Designing a nanobody against the GIY-YIG domain of UvrC

This site poses a mixed chemical problem. Its strands and helices place aromatic and aliphatic side chains beside polar and acidic ones, so a binder must cover greasy surface without leaving polar groups buried and unpaired. The target is the GIY-YIG domain of UvrABC system protein C from Thermosipho africanus.

Target sequence: EKPGVYIFKNGSEYIYIGKAKNLKRRLNSHFSLKEEKSRLIVEESNSLEVIIVKNEKEALLLEATLIFKHKPKYNI

Starting nanobody (VHH): QVQLVETGGGLVQPGGSLRLSCTASGFTLEFFMMNWVRQAPGKGLEWLSLISLFTTSTSYADSVKGRFTISRDNAKNTLYLQMNSLQPDDTAVYFCARSRRGRNPPSVNALDHWGQGTQVTVSS

Predicted starting complex, target first:
């Protein structure tokens, strides 16, 4: 997979939004439950949405836009 | 386009084992909390087990704890239920289902996509 934004959700509620250079690698390694925040995000979520973009700059901009709009619980 | 297809059901003797499979298409199974639910003849739906995103935790109903194991193979986009020590009370249609909301255990109303089910019959 390619760069993009990942969104942890519970139904329509946005739990956490992040970005990655390589979505597959980031998700496979980042949420290994070593950190309490990562564990809480996964435990509170029932799904993950992925948005693939052209490059890292677009991922950064999209992430910022979505965080500003939705103010997810774990991004505040 | 979201589809869930259960396989692996059949007739087994008491004390036997079966492994059910649930193959997902139209979505990445690892990114969703997934559930097994069953319906015995003439009865309501009984939630059995869930597995969280990224296989970080599992949970089981008391009626199956210790005998059933939920797992998933991300490469095959397939969910499994290993059922051991089966008894006649386990006779039911077994469904896999995707969670709409992240409750543990979820109410069956919180499950938004279901497979068509696979029959398991435990009889002498």
């Amino acid at each position: 997979e390619k760069p993009g934004v990942y969104i942890f959700k519970n139904g329509s509620e946005y739990i956490y939004i992040g970005k990655a250079k390589n979505l597959k690698r980031r998700l496979n390694s980042h949420f290994s439950l070593k950190e309490e925040k990562s564990r809480l995000i996964v435990e509170e979520s029932n799904s993950l949405e992925v948005i693939i973009v052209k490059n890292e700059k677009e991922a950064l901009l999209l992430e910022a836009t979505l965080i500003f709009k939705h103010k997810p619980k774990y991004n505040i | 386009q979201v589809q869930l297809v259960e396989t692996g059901g059949g007739l087994v003797q008491p004390g036997g084992s079966l492994r059910l499979s649930c193959t997902a298409s139209g979505f990445t199974l690892e990114f969703f909390m997934m559930n097994w639910v069953r319906q015995a003849p003439g009865k309501g739906l009984e939630w059995l087990s869930l597995i969280s995103l990224f296989t970080t935790s599992t949970s089981y109903a008391d009626s199956v704890k210790g005998r059933f194991t939920i797992s998933r193979d991300n490469a095959k986009n397939t969910l499994y239920l290993q059922m051991n020590s089966l008894q006649p009370d386990d006779t039911a249609v077994y469904f896999c289902a995707r969670s709409r909301r992240g409750r543990n255990p979820p109410s069956v109303n919180a499950l938004d996509h279901w497979g068509q089910g696979t029959q398991v019959t435990v009889s002498s």

None of these binders has been made or tested, and all structures and binding effects are computed predictions. Numbering is sequential along each chain and follows no antibody scheme. Each candidate is built on the running best, initially the starting nanobody, and compared with it.

Candidate 1. What is modeled here is R to P at position 101, and it appears to impair binding severely. The binder's R101, in CDR3, only grazes target N10, G11 and N46, yet the proline variant has no reliable pose. Proline may distort a loop whose neighboring residues hydrogen-bond to the target.

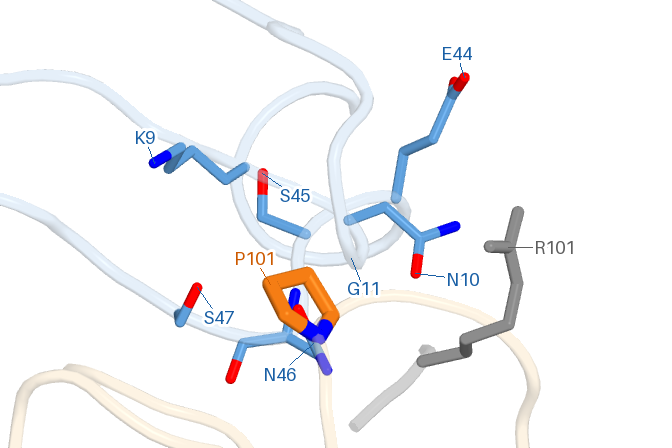
R to P at position 101, overlaid on the earlier pose, with the old side chain gray, the new one orange and target residues, including N10, G11 and N46, blue. Dashes in these pictures mark polar contacts in a single prediction; only those that persist from model to model count as bonds in the text.

Candidate 2. The predicted effect of G to D at position 102 is negative. The backbone of the binder's G102 hydrogen-bonds to target N10, whereas aspartate leaves the binding arrangement uncertain. This part of CDR3 may need glycine's small size or flexibility.

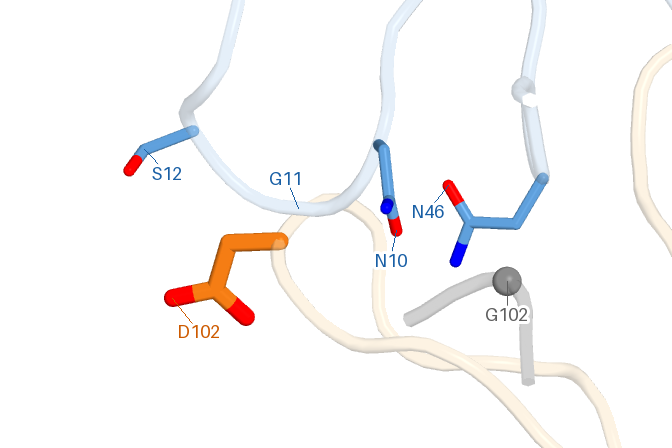
G to D at position 102, overlaid on the earlier pose near target N10 and G11.

Candidate 3. The expected outcome of G to E at position 102 is a large loss of binding. The bond to target N10 can no longer be placed with confidence. A longer acid is no remedy, consistent with a preference for glycine.

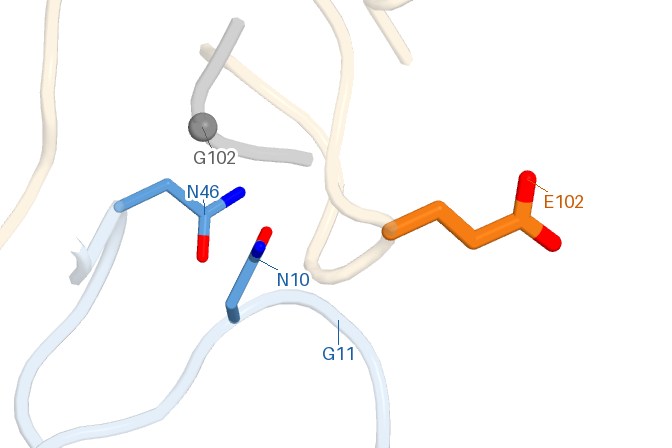
G to E at position 102, overlaid on the earlier pose near target N10 and N46.

Candidate 4. Computed for F to V at position 32 with R to I at position 101: much weaker binding. The binder's F32, in CDR1, rests against target S47, but no dependable complex emerges after the substitutions. Both introduce beta-branched side chains, and either could unsettle its loop.

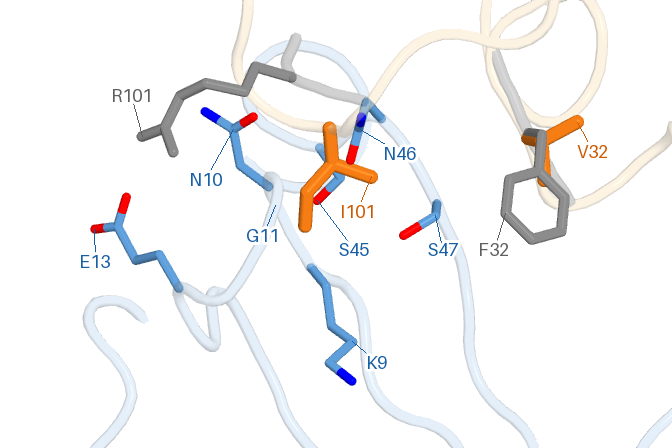
F to V at position 32 and R to I at position 101, overlaid near target N10, N46 and S47.

Candidate 5. Modeling R to L at position 101 suggests impaired binding. Arginine's glancing contacts give way to an unresolved pose. Such slight contacts do not explain the loss, and leucine lacks proline's backbone restriction.

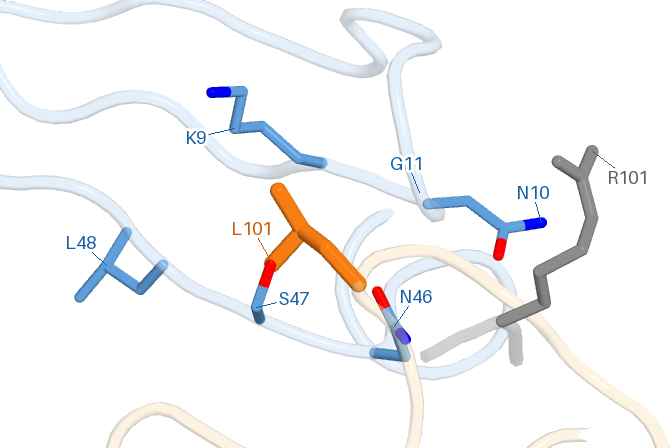
R to L at position 101, overlaid near target N10, G11 and N46.

Candidate 6. The predicted effect of L to Q at position 53 with R to Q at position 100 is strongly negative. The binder's L53, in CDR2, lies against target F8, S45, N46 and S47, and its R100 backbone bonds to target N46. The variant cannot be placed reliably. A polar amide may suit the aromatic surface poorly, though neither substitution is isolated.

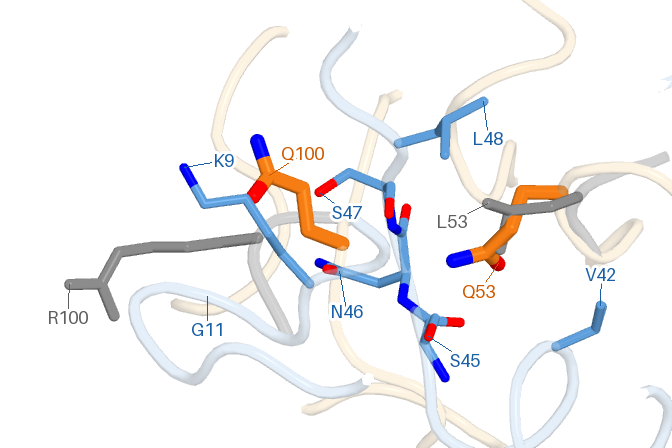
L to Q at position 53 and R to Q at position 100, overlaid near target S45, N46 and S47.

Candidate 7. The expected outcome of F to L at position 32 with R to Y at position 101 is no real change in binding. Leucine keeps the contact with target S47, tyrosine brushes target N10 and N46, and the binder's F54 gains target L48. Both positions thus seem to allow some variation. The starting nanobody remains the running best.

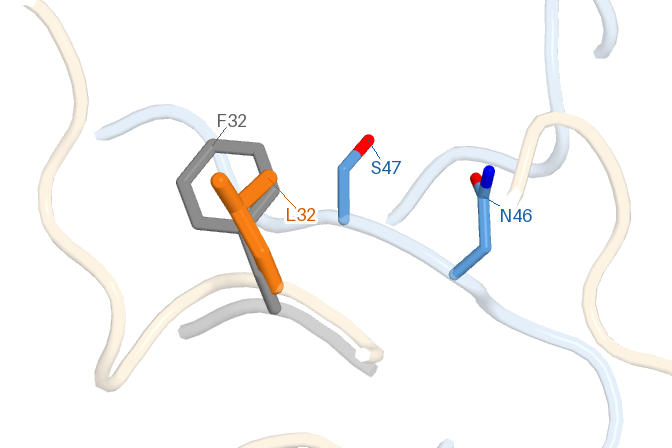
F to L at position 32, beside target N46 and S47.

Candidate 8. Computed for F to K at position 31 with F to W at position 54: much weaker binding. The binder's F31 nestles against target L27, L48 and V50 and pairs backbones with L48, while its F54 meets target F8, F31 and V42. No convincing pose remains. Charge on a hydrophobic surface, an oversized ring, or both may be responsible.

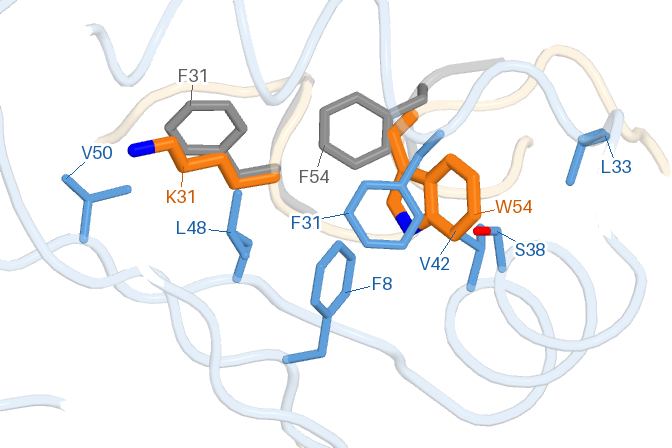
F to K at position 31 and F to W at position 54, overlaid near target F8, F31 and L48.

Candidate 9. Here the model carries F to T at position 31 and G to T at position 102, which appear to impair binding greatly. The complex is poorly defined. Threonine may cover target L27, L48 and V50 less well than a ring, and may also constrain the backbone that bonds to target N10.

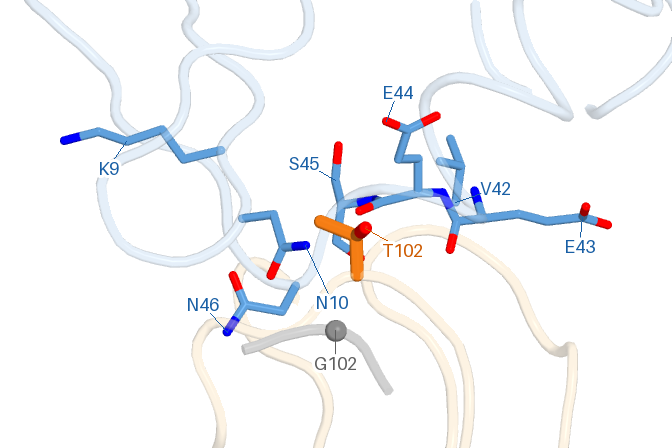
G to T at position 102, overlaid near target N10 and N46.

Candidate 10. The predicted effect of M to D at position 33 with L to F at position 53 is strongly negative. The binder's M33 lies against target N46 and shares a backbone hydrogen bond with it, and its L53 touches the same residue. The variant finds no trustworthy pose, perhaps because charge and bulk arrive together at a close-fitting spot.

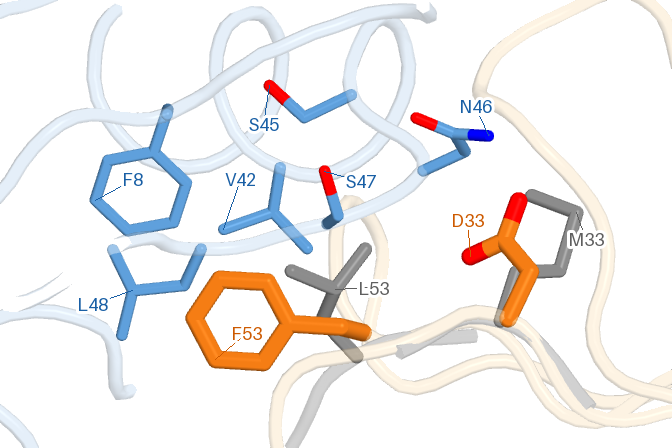
M to D at position 33 and L to F at position 53, overlaid near target F8 and N46.

Candidate 11. The expected outcome of F to G at position 31 with T to I at position 56 is a large loss of binding. Glycine removes the ring that meets target L27, L48 and V50, while isoleucine replaces a threonine touching target L33 and V42. Lost hydrophobic packing is a plausible cause, but the pose is uncertain and the effects are inseparable.

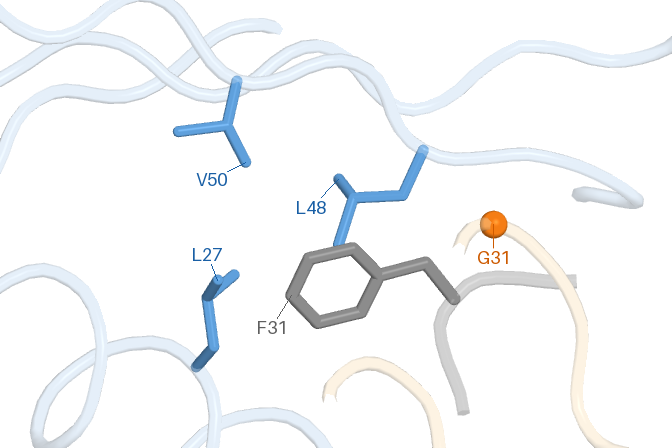
F to G at position 31, beside target L27, L48 and V50.

Candidate 12. Computed for S to Y at position 52: tighter binding. Serine at this CDR2 position has no lasting target contact, whereas tyrosine reaches target E43, plausibly laying its ring along the glutamate's methylene groups. The binder's F54 also gains target L48, while its T56 lets go of target L33 and V42. This candidate becomes the running best, and Y52 is carried forward.

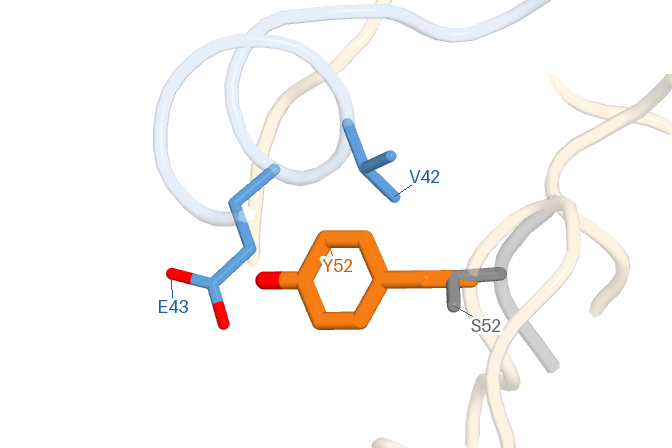
S to Y at position 52, beside target V42 and E43.

Candidate 13. What is modeled next is F to W at position 31 with F to S at position 54, and it appears to impair binding severely. In the running best, binder F31 touches target L48 and V50, and binder F54 touches target F8, F31 and L48. Enlarging one ring and removing the other leaves no credible pose, perhaps by spoiling the hydrophobic fit.

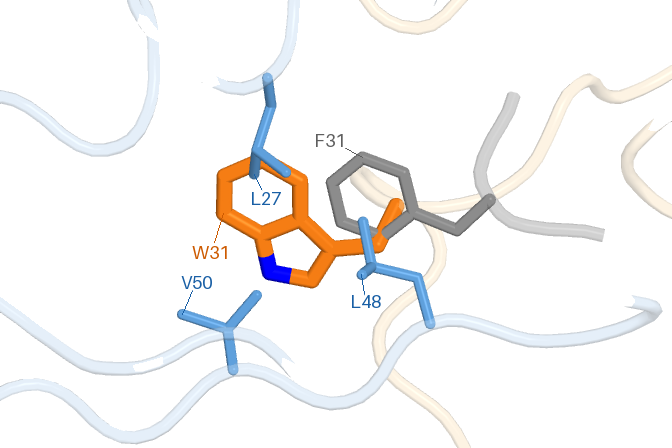
F to W at position 31, beside target L27, L48 and V50.

Candidate 14. The predicted effect of L to F at position 53 is negative. Phenylalanine keeps most of leucine's partners, trading target V42 for target F31 and L48. The binder's Y52 leaves target E43 to lie against V42 and bond to the V42 and S45 backbones, and its F54 loses target F8. The larger ring seems to make its contacts by displacing its neighbors.

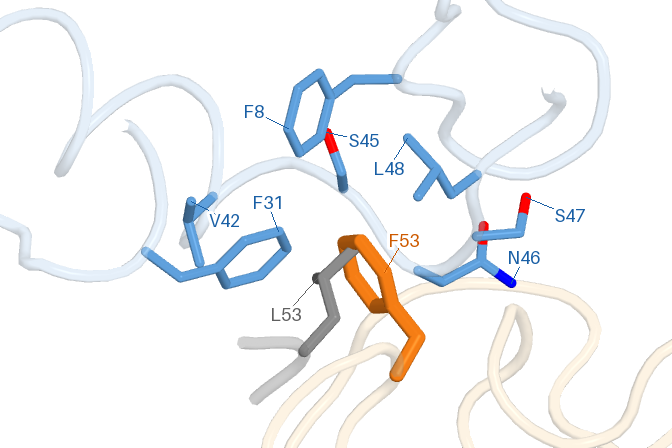
L to F at position 53, among target F8, F31, V42 and L48.

Candidate 15. The expected outcome of F to Y at position 32 with F to L at position 54 is a gain in binding. Tyrosine still rests on target S47, and leucine still meets target F8, F31 and L48, so the contacts do not explain the gain. Leucine may fit more comfortably, or the hydroxyl may suit a polar edge, but neither can be credited alone. Both join Y52 in the running best.

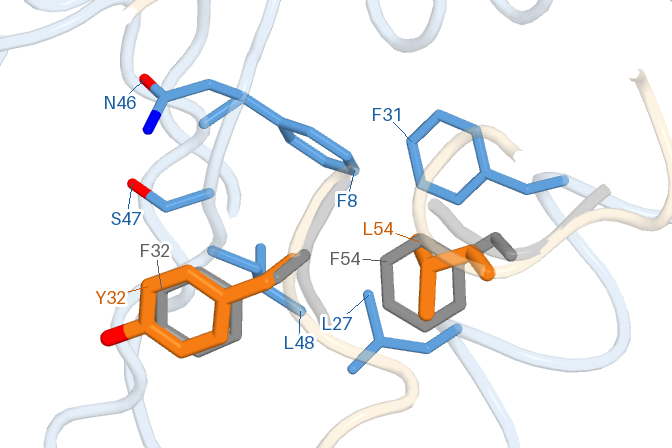
F to Y at position 32 and F to L at position 54, near target F8, F31, S47 and L48.

Candidate 16. Computed for T to I at position 55 with S to H at position 99: much weaker binding. In the running best, binder T55 touches target V42, and the backbone of binder S99 bonds to target N46. Both replacements are larger, so crowding could explain why no clear pose emerges.

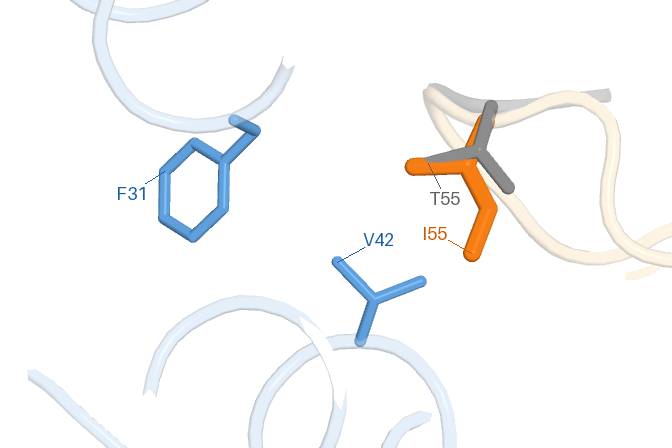
T to I at position 55, overlaid near target F31 and V42.

Candidate 17. Modeling Y to F at position 32 with Y to R at position 52 suggests impaired binding. Phenylalanine keeps target S47, while arginine keeps target E43 and bonds to the backbones of target V42, E43 and S45. The binder's R100 and R101 gain backbone bonds to target G11 and N46, respectively, but its T55 loses target V42 and its S99 loses target N46. The added hydrogen bonds may not repay the cost of stripping water from polar groups.

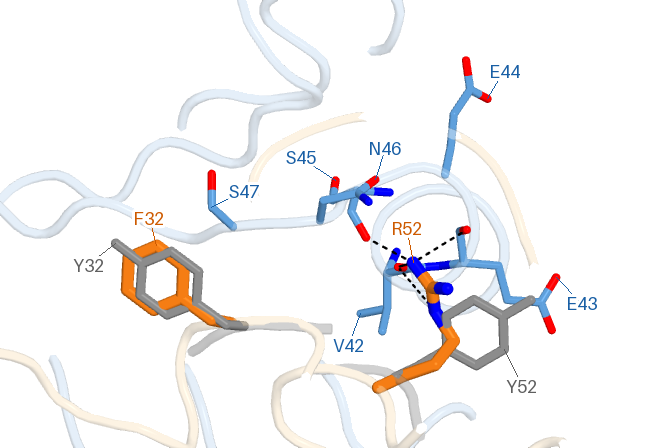
Y to F at position 32 and Y to R at position 52, near target V42, E43 and S47.

Candidate 18. The predicted effect of Y to R at position 52 alone is negative. Arginine lies against target E43 and bonds to its backbone, with no salt bridge evident, and the binder's T55 again loses target V42. This substitution therefore suffices for a predicted loss, even though it brings a positive charge toward an acid.

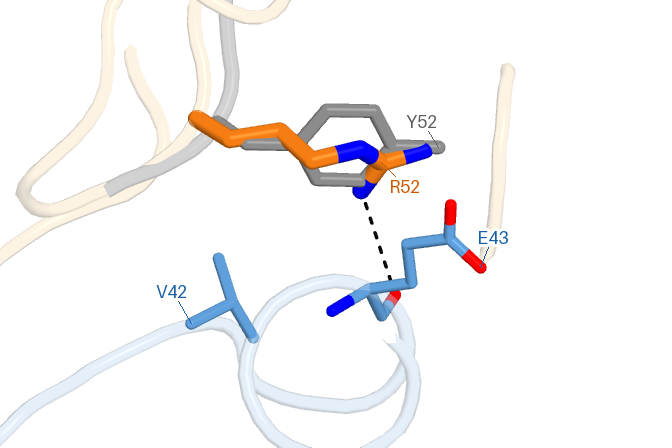
Y to R at position 52, beside target V42 and E43.

Candidate 19. The expected outcome of Y to G at position 52 is a large loss of binding. The contact with target E43 disappears, and the binder's L53 and T55 lose target V42, although its T56 regains it. Taken with serine and arginine, glycine suggests that tyrosine both supplies packing surface and helps position CDR2.

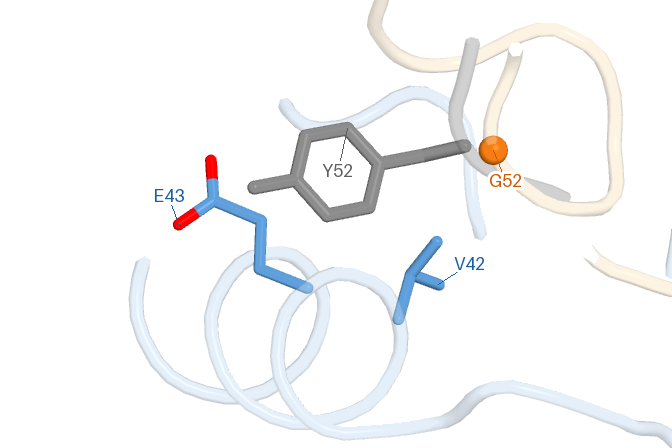
Y to G at position 52, beside target V42 and E43.

The best design overall is candidate 15, carrying F to Y at position 32, S to Y at position 52 and F to L at position 54. It is predicted to bind far better than the start, with moderate confidence in the modeled interface.

Final sequence: QVQLVETGGGLVQPGGSLRLSCTASGFTLEFYMMNWVRQAPGKGLEWLSLIYLLTTSTSYADSVKGRFTISRDNAKNTLYLQMNSLQPDDTAVYFCARSRRGRNPPSVNALDHWGQGTQVTVSS

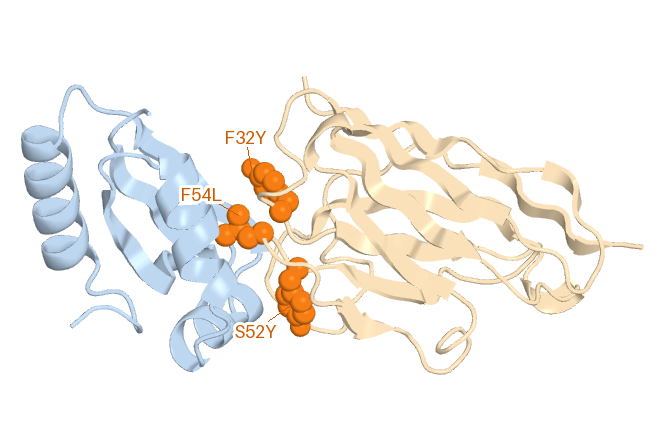
The whole final complex, with the target pale blue, the binder pale orange and side chains that differ from the start as orange spheres.

The predictions favor a binder with closely fitted hydrophobic side chains: phenylalanine at position 31 against target L48, and leucines at 53 and 54 over the patch formed by target F8, F31, V42 and L48. Tyrosine at 52, against target E43, is the best-supported single substitution. Tyrosine at 32 covers target S47, though its gain is seen only together with leucine at 54.

Backbone hydrogen bonds complete the modeled interface, joining binder F31 to target L48, binder M33, S99 and R100 to target N46, and binder G102 to target N10. The predictions favor keeping that glycine, and disfavor acids at 102, proline or leucine at 101, phenylalanine at 53, and arginine or very small residues at 52. Paired substitutions also suggest caution at positions 31, 33, 55 and 99. At this site, fit appears to matter more than added bulk or extra hydrogen bonds.